The starting design is a nanobody (VHH) of 123 residues, modelled against an OmpR/PhoB-type domain-containing protein from Myxococcota. All the structures and binding effects here come from computation, and none has been measured.

Target sequence: MSYRDAHLCVSSGREPRVHDAPPPRLVIAAGAEWFQVGAQPRVILETRVPLRRLLIALGELKLHSPEAVLPVTAAFEAGWPGERASPAAAAMRVYTAVHSLRRFGLRGLLVRRRRGYVLDIDVHFAANESQFPPAVPSPLDAPYEDIARSA

Starting nanobody: QVQLQESGGGLVQAGGSLRLSCAASGQPLSNYIMGWFRQAPGKEREFVALIGALIGFAYYADSVQGRFTISRDNAETTVYLQMNSLKPEDTAVYYCAARDVFDYTGDKSFQYWGQGTQVTVSS

Residues are numbered sequentially along each chain, not by an antibody scheme. The nanobody's CDR2 lies along a target helix, where binder L54, I55 and F57 cover target R53, I56 and A57, and the backbone of binder A53 and L54 hydrogen-bonds to target E60. Binder Y59 reaches the loop beyond that helix. Binder F47, L50 and F110 gather around target H64, while I33 in CDR1 rests on target E60 and L63.

CDR3 covers a neighbouring patch, with binder V101, F102 and Y104 spread over the target's H124 to A127 stretch and on to Q131. Binder R99 and K108 touch target L63, and K108 forms a salt bridge with target D122. Each trial makes a substitution in the incumbent, the best design so far, and is judged against it.

Trial 1 is L50→F, in CDR2, and predicted affinity for the target rises. The leucine touches only target H64, whereas the phenylalanine keeps that contact and extends to target E60 and L61. Binder Y59 also picks up target A68, while the salt bridge from binder K108 to target D122 disappears. The likely explanation is that the broader ring fills space against the helix that leucine leaves open, and that this is worth more than the ion pair. L50→F is carried forward as the new incumbent.

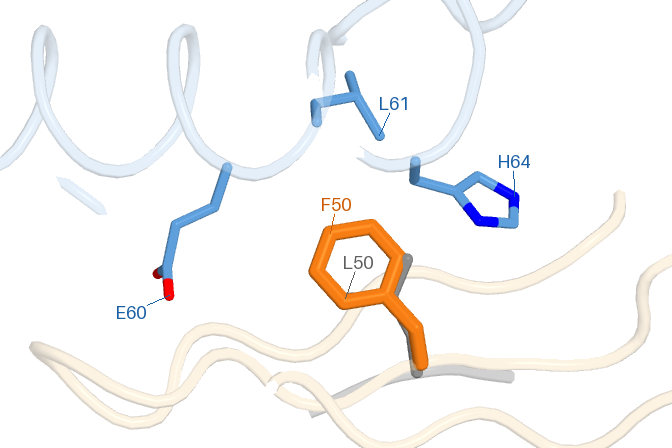
L50→F beside target E60, L61 and H64, with the old side chain in gray, the new one in orange and target residues in blue. In every panel, a dashed line is a polar contact in that particular model; only those that persist from model to model count as bonds in the text.

With G106→T, in CDR3, trial 2 is expected to leave binding about level with the incumbent. Neither the glycine nor the threonine holds a steady contact with the target. The loop apparently accepts a branched side chain here, but that side chain finds nothing to grip. G106 stays.

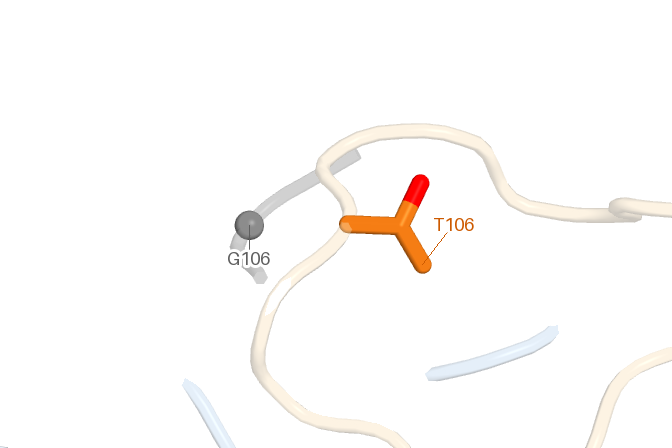
G106→T, with the old binder laid onto the new pose and no target residue near enough to draw.

Trial 3 tries D107→G next door, and as far as predicted binding goes, it is neutral. Position 107 has no lasting contact with the target before or after. Binder Y104 gains a hydrogen bond to the backbone of target F125, perhaps because glycine lets the loop settle differently, but this brings no clear benefit. The incumbent keeps D107.

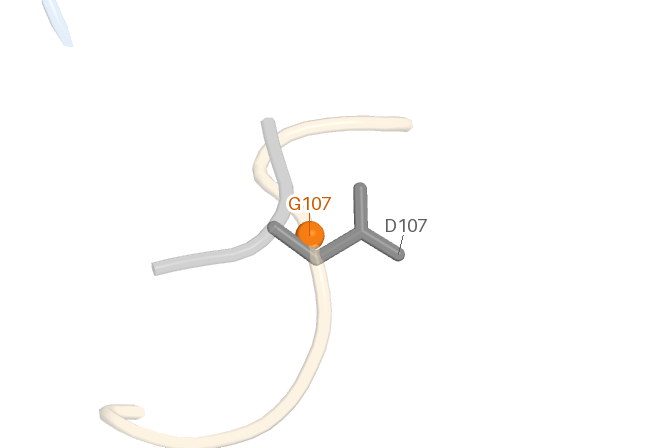
D107→G, with no target residue close enough to be shown.

In trial 4, K108→G has essentially no effect on modelled binding. The CDR3 lysine, already without its salt bridge, rests on target P66. Glycine only grazes target L63 and H64, and binder I33 loses its contact with target L63. Since a long, charged side chain can be deleted at so little cost, it probably contributes little at this edge of the site. The substitution is not kept.

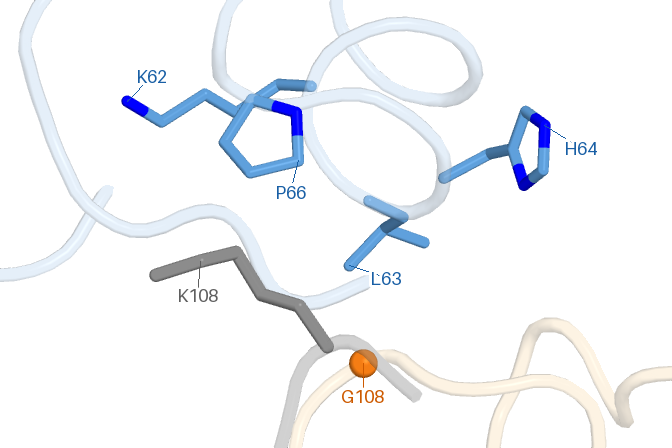
K108→G near target K62, L63, H64 and P66.

Trial 5, L54→Y in CDR2, is expected to weaken the complex greatly. The leucine nestles among target A30, I56, E60 and F125, where the helix meets the patch under CDR3. Tyrosine retains the backbone hydrogen bond to target E60 but no longer packs against that residue. Binder F57 also loses target A74 and binder F102 loses target A30, although binder Y104 gains a hydrogen bond to the backbone of target F125. This hollow seems to suit a compact aliphatic side chain, and a long, flat ring may unsettle its neighbours. L54 remains.

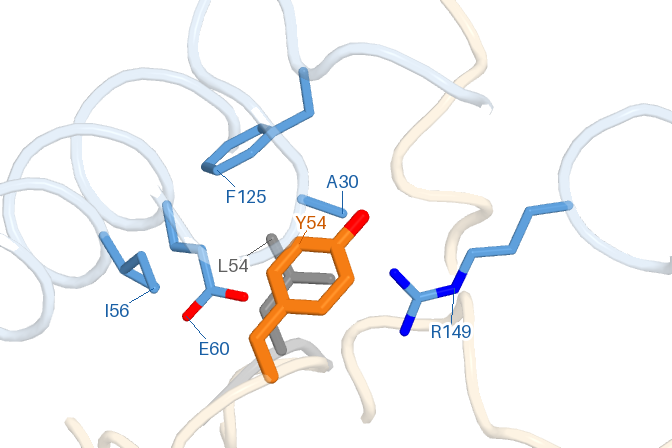
L54→Y among target A30, I56, E60, F125 and R149.

For F110→Q in trial 6, computed affinity goes up relative to the incumbent. The CDR3 phenylalanine lies against target H64, while the glutamine has no steady target contact at all. Binder I33, however, now reaches that histidine. The contacts alone do not really explain the gain. One possibility is that, with binder F47 and F50 already there, another ring crowds target H64, and removing it lets the rest fit better. The incumbent now carries L50→F/F110→Q.

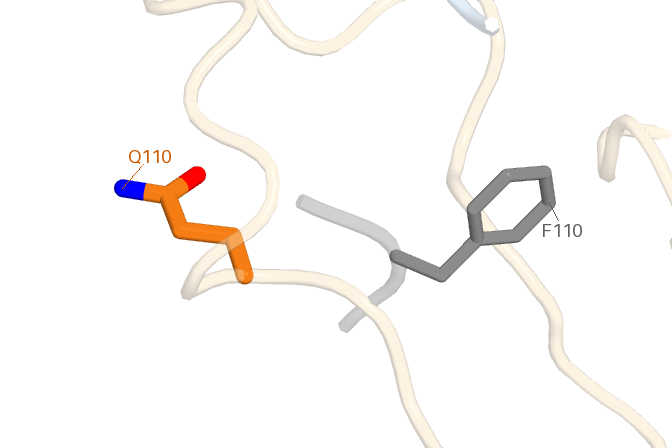
F110→Q, with the old binder superposed on the new pose and no target residue within drawing range.

Trial 7 applies G106→T to this updated incumbent, and binding is expected to stay about where it is. Position 106 again keeps clear of the target, but other contacts move. Binder Y104 gains target L63 while losing its packing on target H124 and its hydrogen bond to target Q131, and binder L54 loses target A30. The level result suggests that Y104 has more than one acceptable arrangement. The threonine is not adopted.

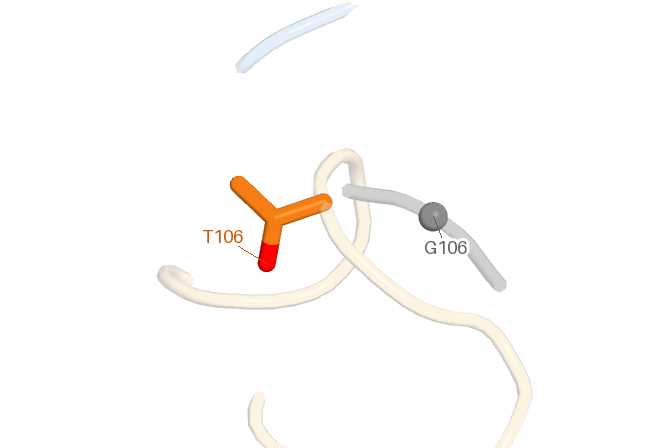
G106→T, with the earlier binder overlaid on the new pose and no target residue close enough to appear.

Trial 8 returns to L54→Y, now alongside Q110, and it is strongly detrimental to predicted binding. Of the leucine's partners, tyrosine keeps only target A30 and I56. The packing on target E60 and F125 goes, as does the backbone hydrogen bond to E60. That bond survived in trial 5, which fared badly too, so a poor side-chain fit is the more plausible common cause. The incumbent holds on to L54.

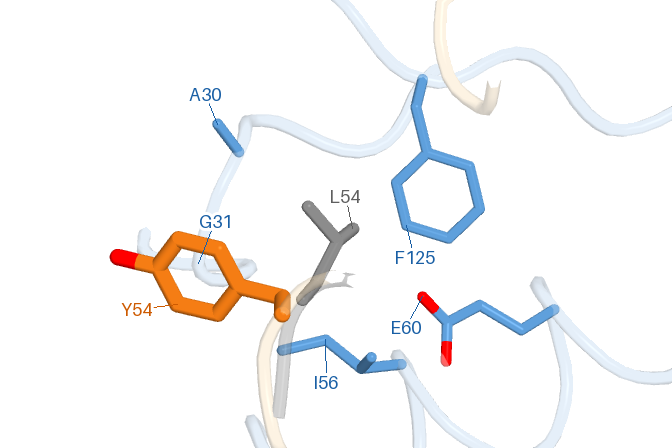
L54→Y with target A30, G31, I56, E60 and F125.

K108→Q, in trial 9, makes no appreciable difference to the modelled affinity. By now the lysine merely brushes target H64 and P66, and glutamine makes no consistent contact. Binder Y104 loses both its packing and its hydrogen bond with target Q131, at no evident cost. Together with the glycine variant, this suggests that neither length nor positive charge matters much at position 108. The incumbent is unchanged.

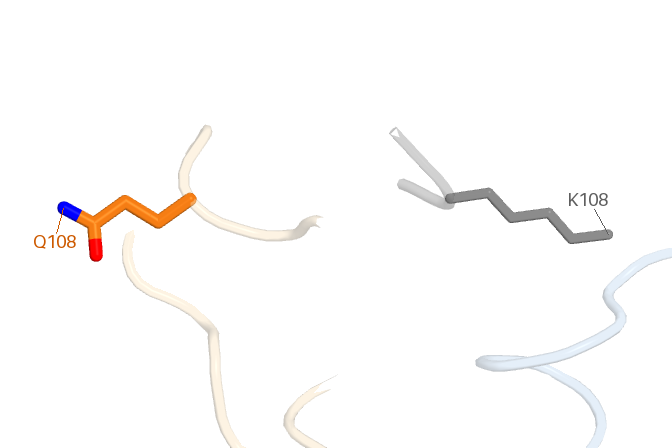
K108→Q, with the old binder placed on the new pose and no target residue near enough to show.

Trial 10 brings R99→T, in CDR3, which is expected to leave the complex about as strong as before. The incumbent's arginine only skims target L63, whereas threonine packs against it and hydrogen-bonds to target H64. The pose shifts as well. Binder Y59 trades target A68 for P71 and A74, binder Y104 gains target L63 but loses its hydrogen bond to target Q131, and binder F47 leaves target H64. The gains and losses appear to cancel, which is a reason to judge a new hydrogen bond by the whole interface. R99 stays.

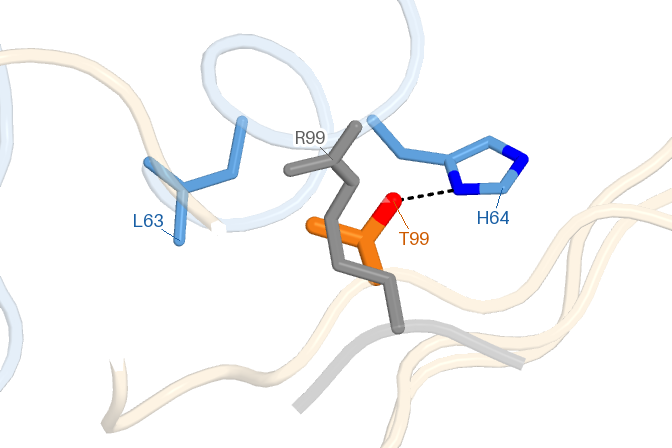
R99→T next to target L63 and H64.

With V101→Y in trial 11, predicted affinity falls sharply. This CDR3 valine spans target E60 and F125, and the tyrosine touches only F125. Binder L54 also loses its packing on target E60, and binder Y104 its hydrogen bond to target Q131. As at position 54, a bulky ring in the junction between helix and strand seems to spoil the close fit around target E60. The valine is retained.

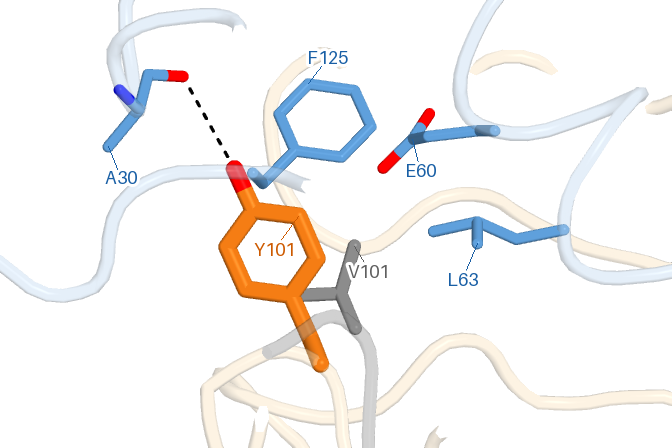
V101→Y among target A30, E60, L63 and F125.

Trial 12 makes Y59→I in CDR2, and binding is expected to decrease. Tyrosine lies against target L61, A68 and L70 and hydrogen-bonds to the backbone of target V69. Isoleucine keeps the leucine contacts but loses A68 and the hydrogen bond. The pose moves, bringing binder I55 onto target A57 and binder F57 onto target E60, while binder F47 loses target H64 and binder Y104 its bond to target Q131. Hydrophobic character alone seems insufficient here, and the tyrosine's reach and hydroxyl probably help hold the target loop. Y59 stays.

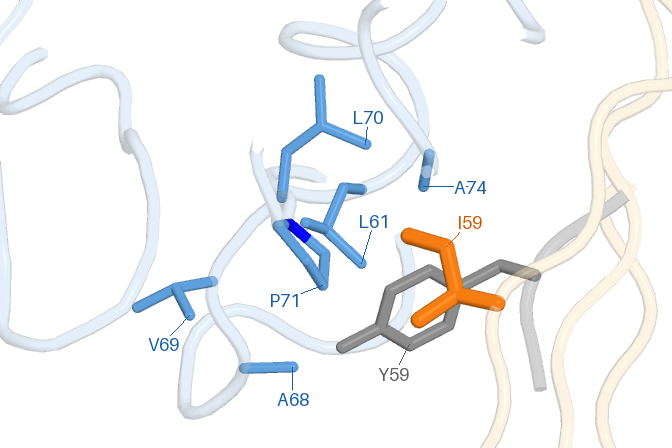
Y59→I beside target L61, A68, V69, L70, P71 and A74.

In trial 13, the CDR2 substitution I55→N is detrimental to computed binding. Isoleucine packs against target R53 and I56, and asparagine keeps only I56. Elsewhere, binder Y59 swaps target A68 for P71, binder R99 settles onto target L63, and binder F47 parts from target H64. Although arginine is charged, its stem offers a greasy surface, which a polar amide probably covers less well than isoleucine does. The incumbent keeps I55.

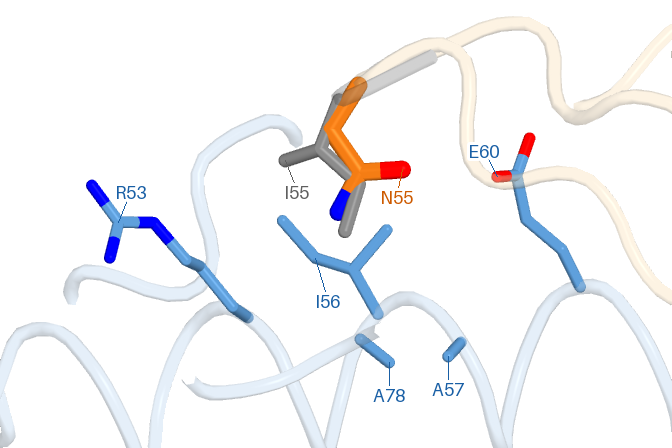
I55→N with target R53, I56, A57, E60 and A78.

Trial 14 is G52→R, also in CDR2, and the prediction is strongly unfavorable. The glycine makes only glancing contact with target E60. An arginine might seem a natural partner for that glutamate, but the variant cannot be placed on the target with confidence, so there are no reliable new contacts to read. There may be no room for it, or the turn that presents binder A53 and L54 may need glycine's flexibility. G52 remains.

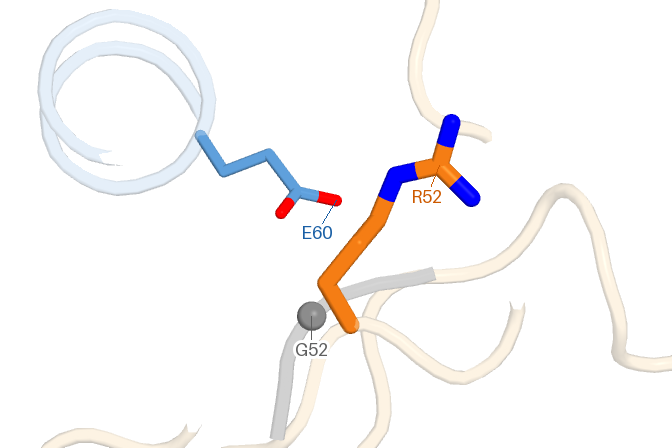
G52→R near target E60, with the variant laid onto the earlier design's pose.

Trial 15, F102→S in CDR3, is expected to leave the complex much weaker. The phenylalanine covers target A30, F125, A126 and A127, while serine reaches only A127. The pose shifts, with binder Y104 losing its packing on target Q131 and binder Y59 gaining target P71. Small alanines beside a phenylalanine make an open, nonpolar surface that a ring can bury, and serine presumably leaves most of it bare. F102 is kept.

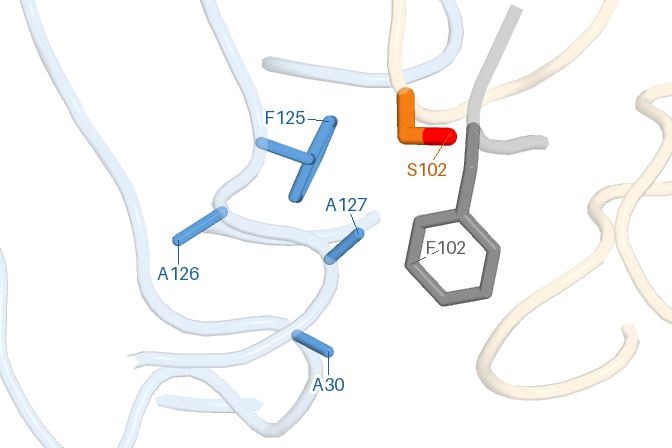
F102→S against target A30, F125, A126 and A127.

The best design overall is L50→F/F110→Q. It has a confidently modelled interface and is predicted to bind far better than the starting nanobody.

Final nanobody: QVQLQESGGGLVQAGGSLRLSCAASGQPLSNYIMGWFRQAPGKEREFVAFIGALIGFAYYADSVQGRFTISRDNAETTVYLQMNSLKPEDTAVYYCAARDVFDYTGDKSQQYWGQGTQVTVSS

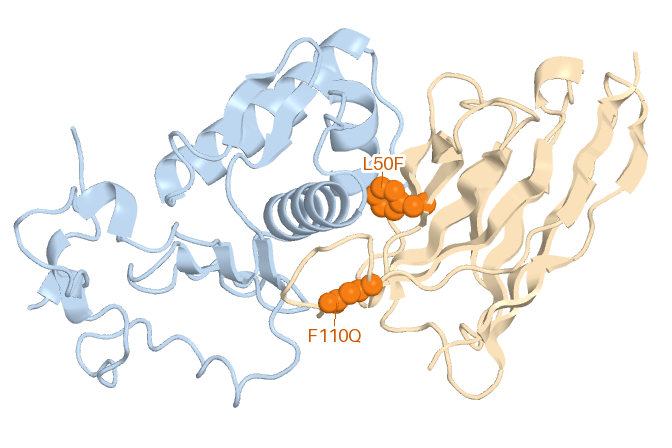
The whole final complex, with the target in pale blue, the binder in pale orange and the side chains that differ from the start as orange spheres.

The predictions favor a binder that wraps the target helix from R53 to H64 in close-fitting, mostly nonpolar side chains. On the binder, that means phenylalanine at 50 against target L61 and H64, isoleucine at 55 over target R53 and I56, and glycine at 52, next to the backbone that hydrogen-bonds to target E60. Compact L54 and V101 fill the junction between target E60 and F125. On the flanks, binder F102 covers target A30 and F125 to A127, and binder Y59 provides a ring and a hydrogen bond to the backbone of target V69. Binder I33, F37, F47 and F57 also pack on the target, though none was varied.

The predictions argue against tyrosine at binder positions 54 and 101, arginine at 52, small polar replacements at 55 and 102, and isoleucine at 59. With F50 in place, they prefer glutamine to another aromatic ring at 110. The substitutions tried at 99 and 106 to 108 change little, and the hydrogen bond from binder Y104 to target Q131 appears dispensable. In these models, the target mainly rewards side chains of the right size and shape around its E60, H64 and F125.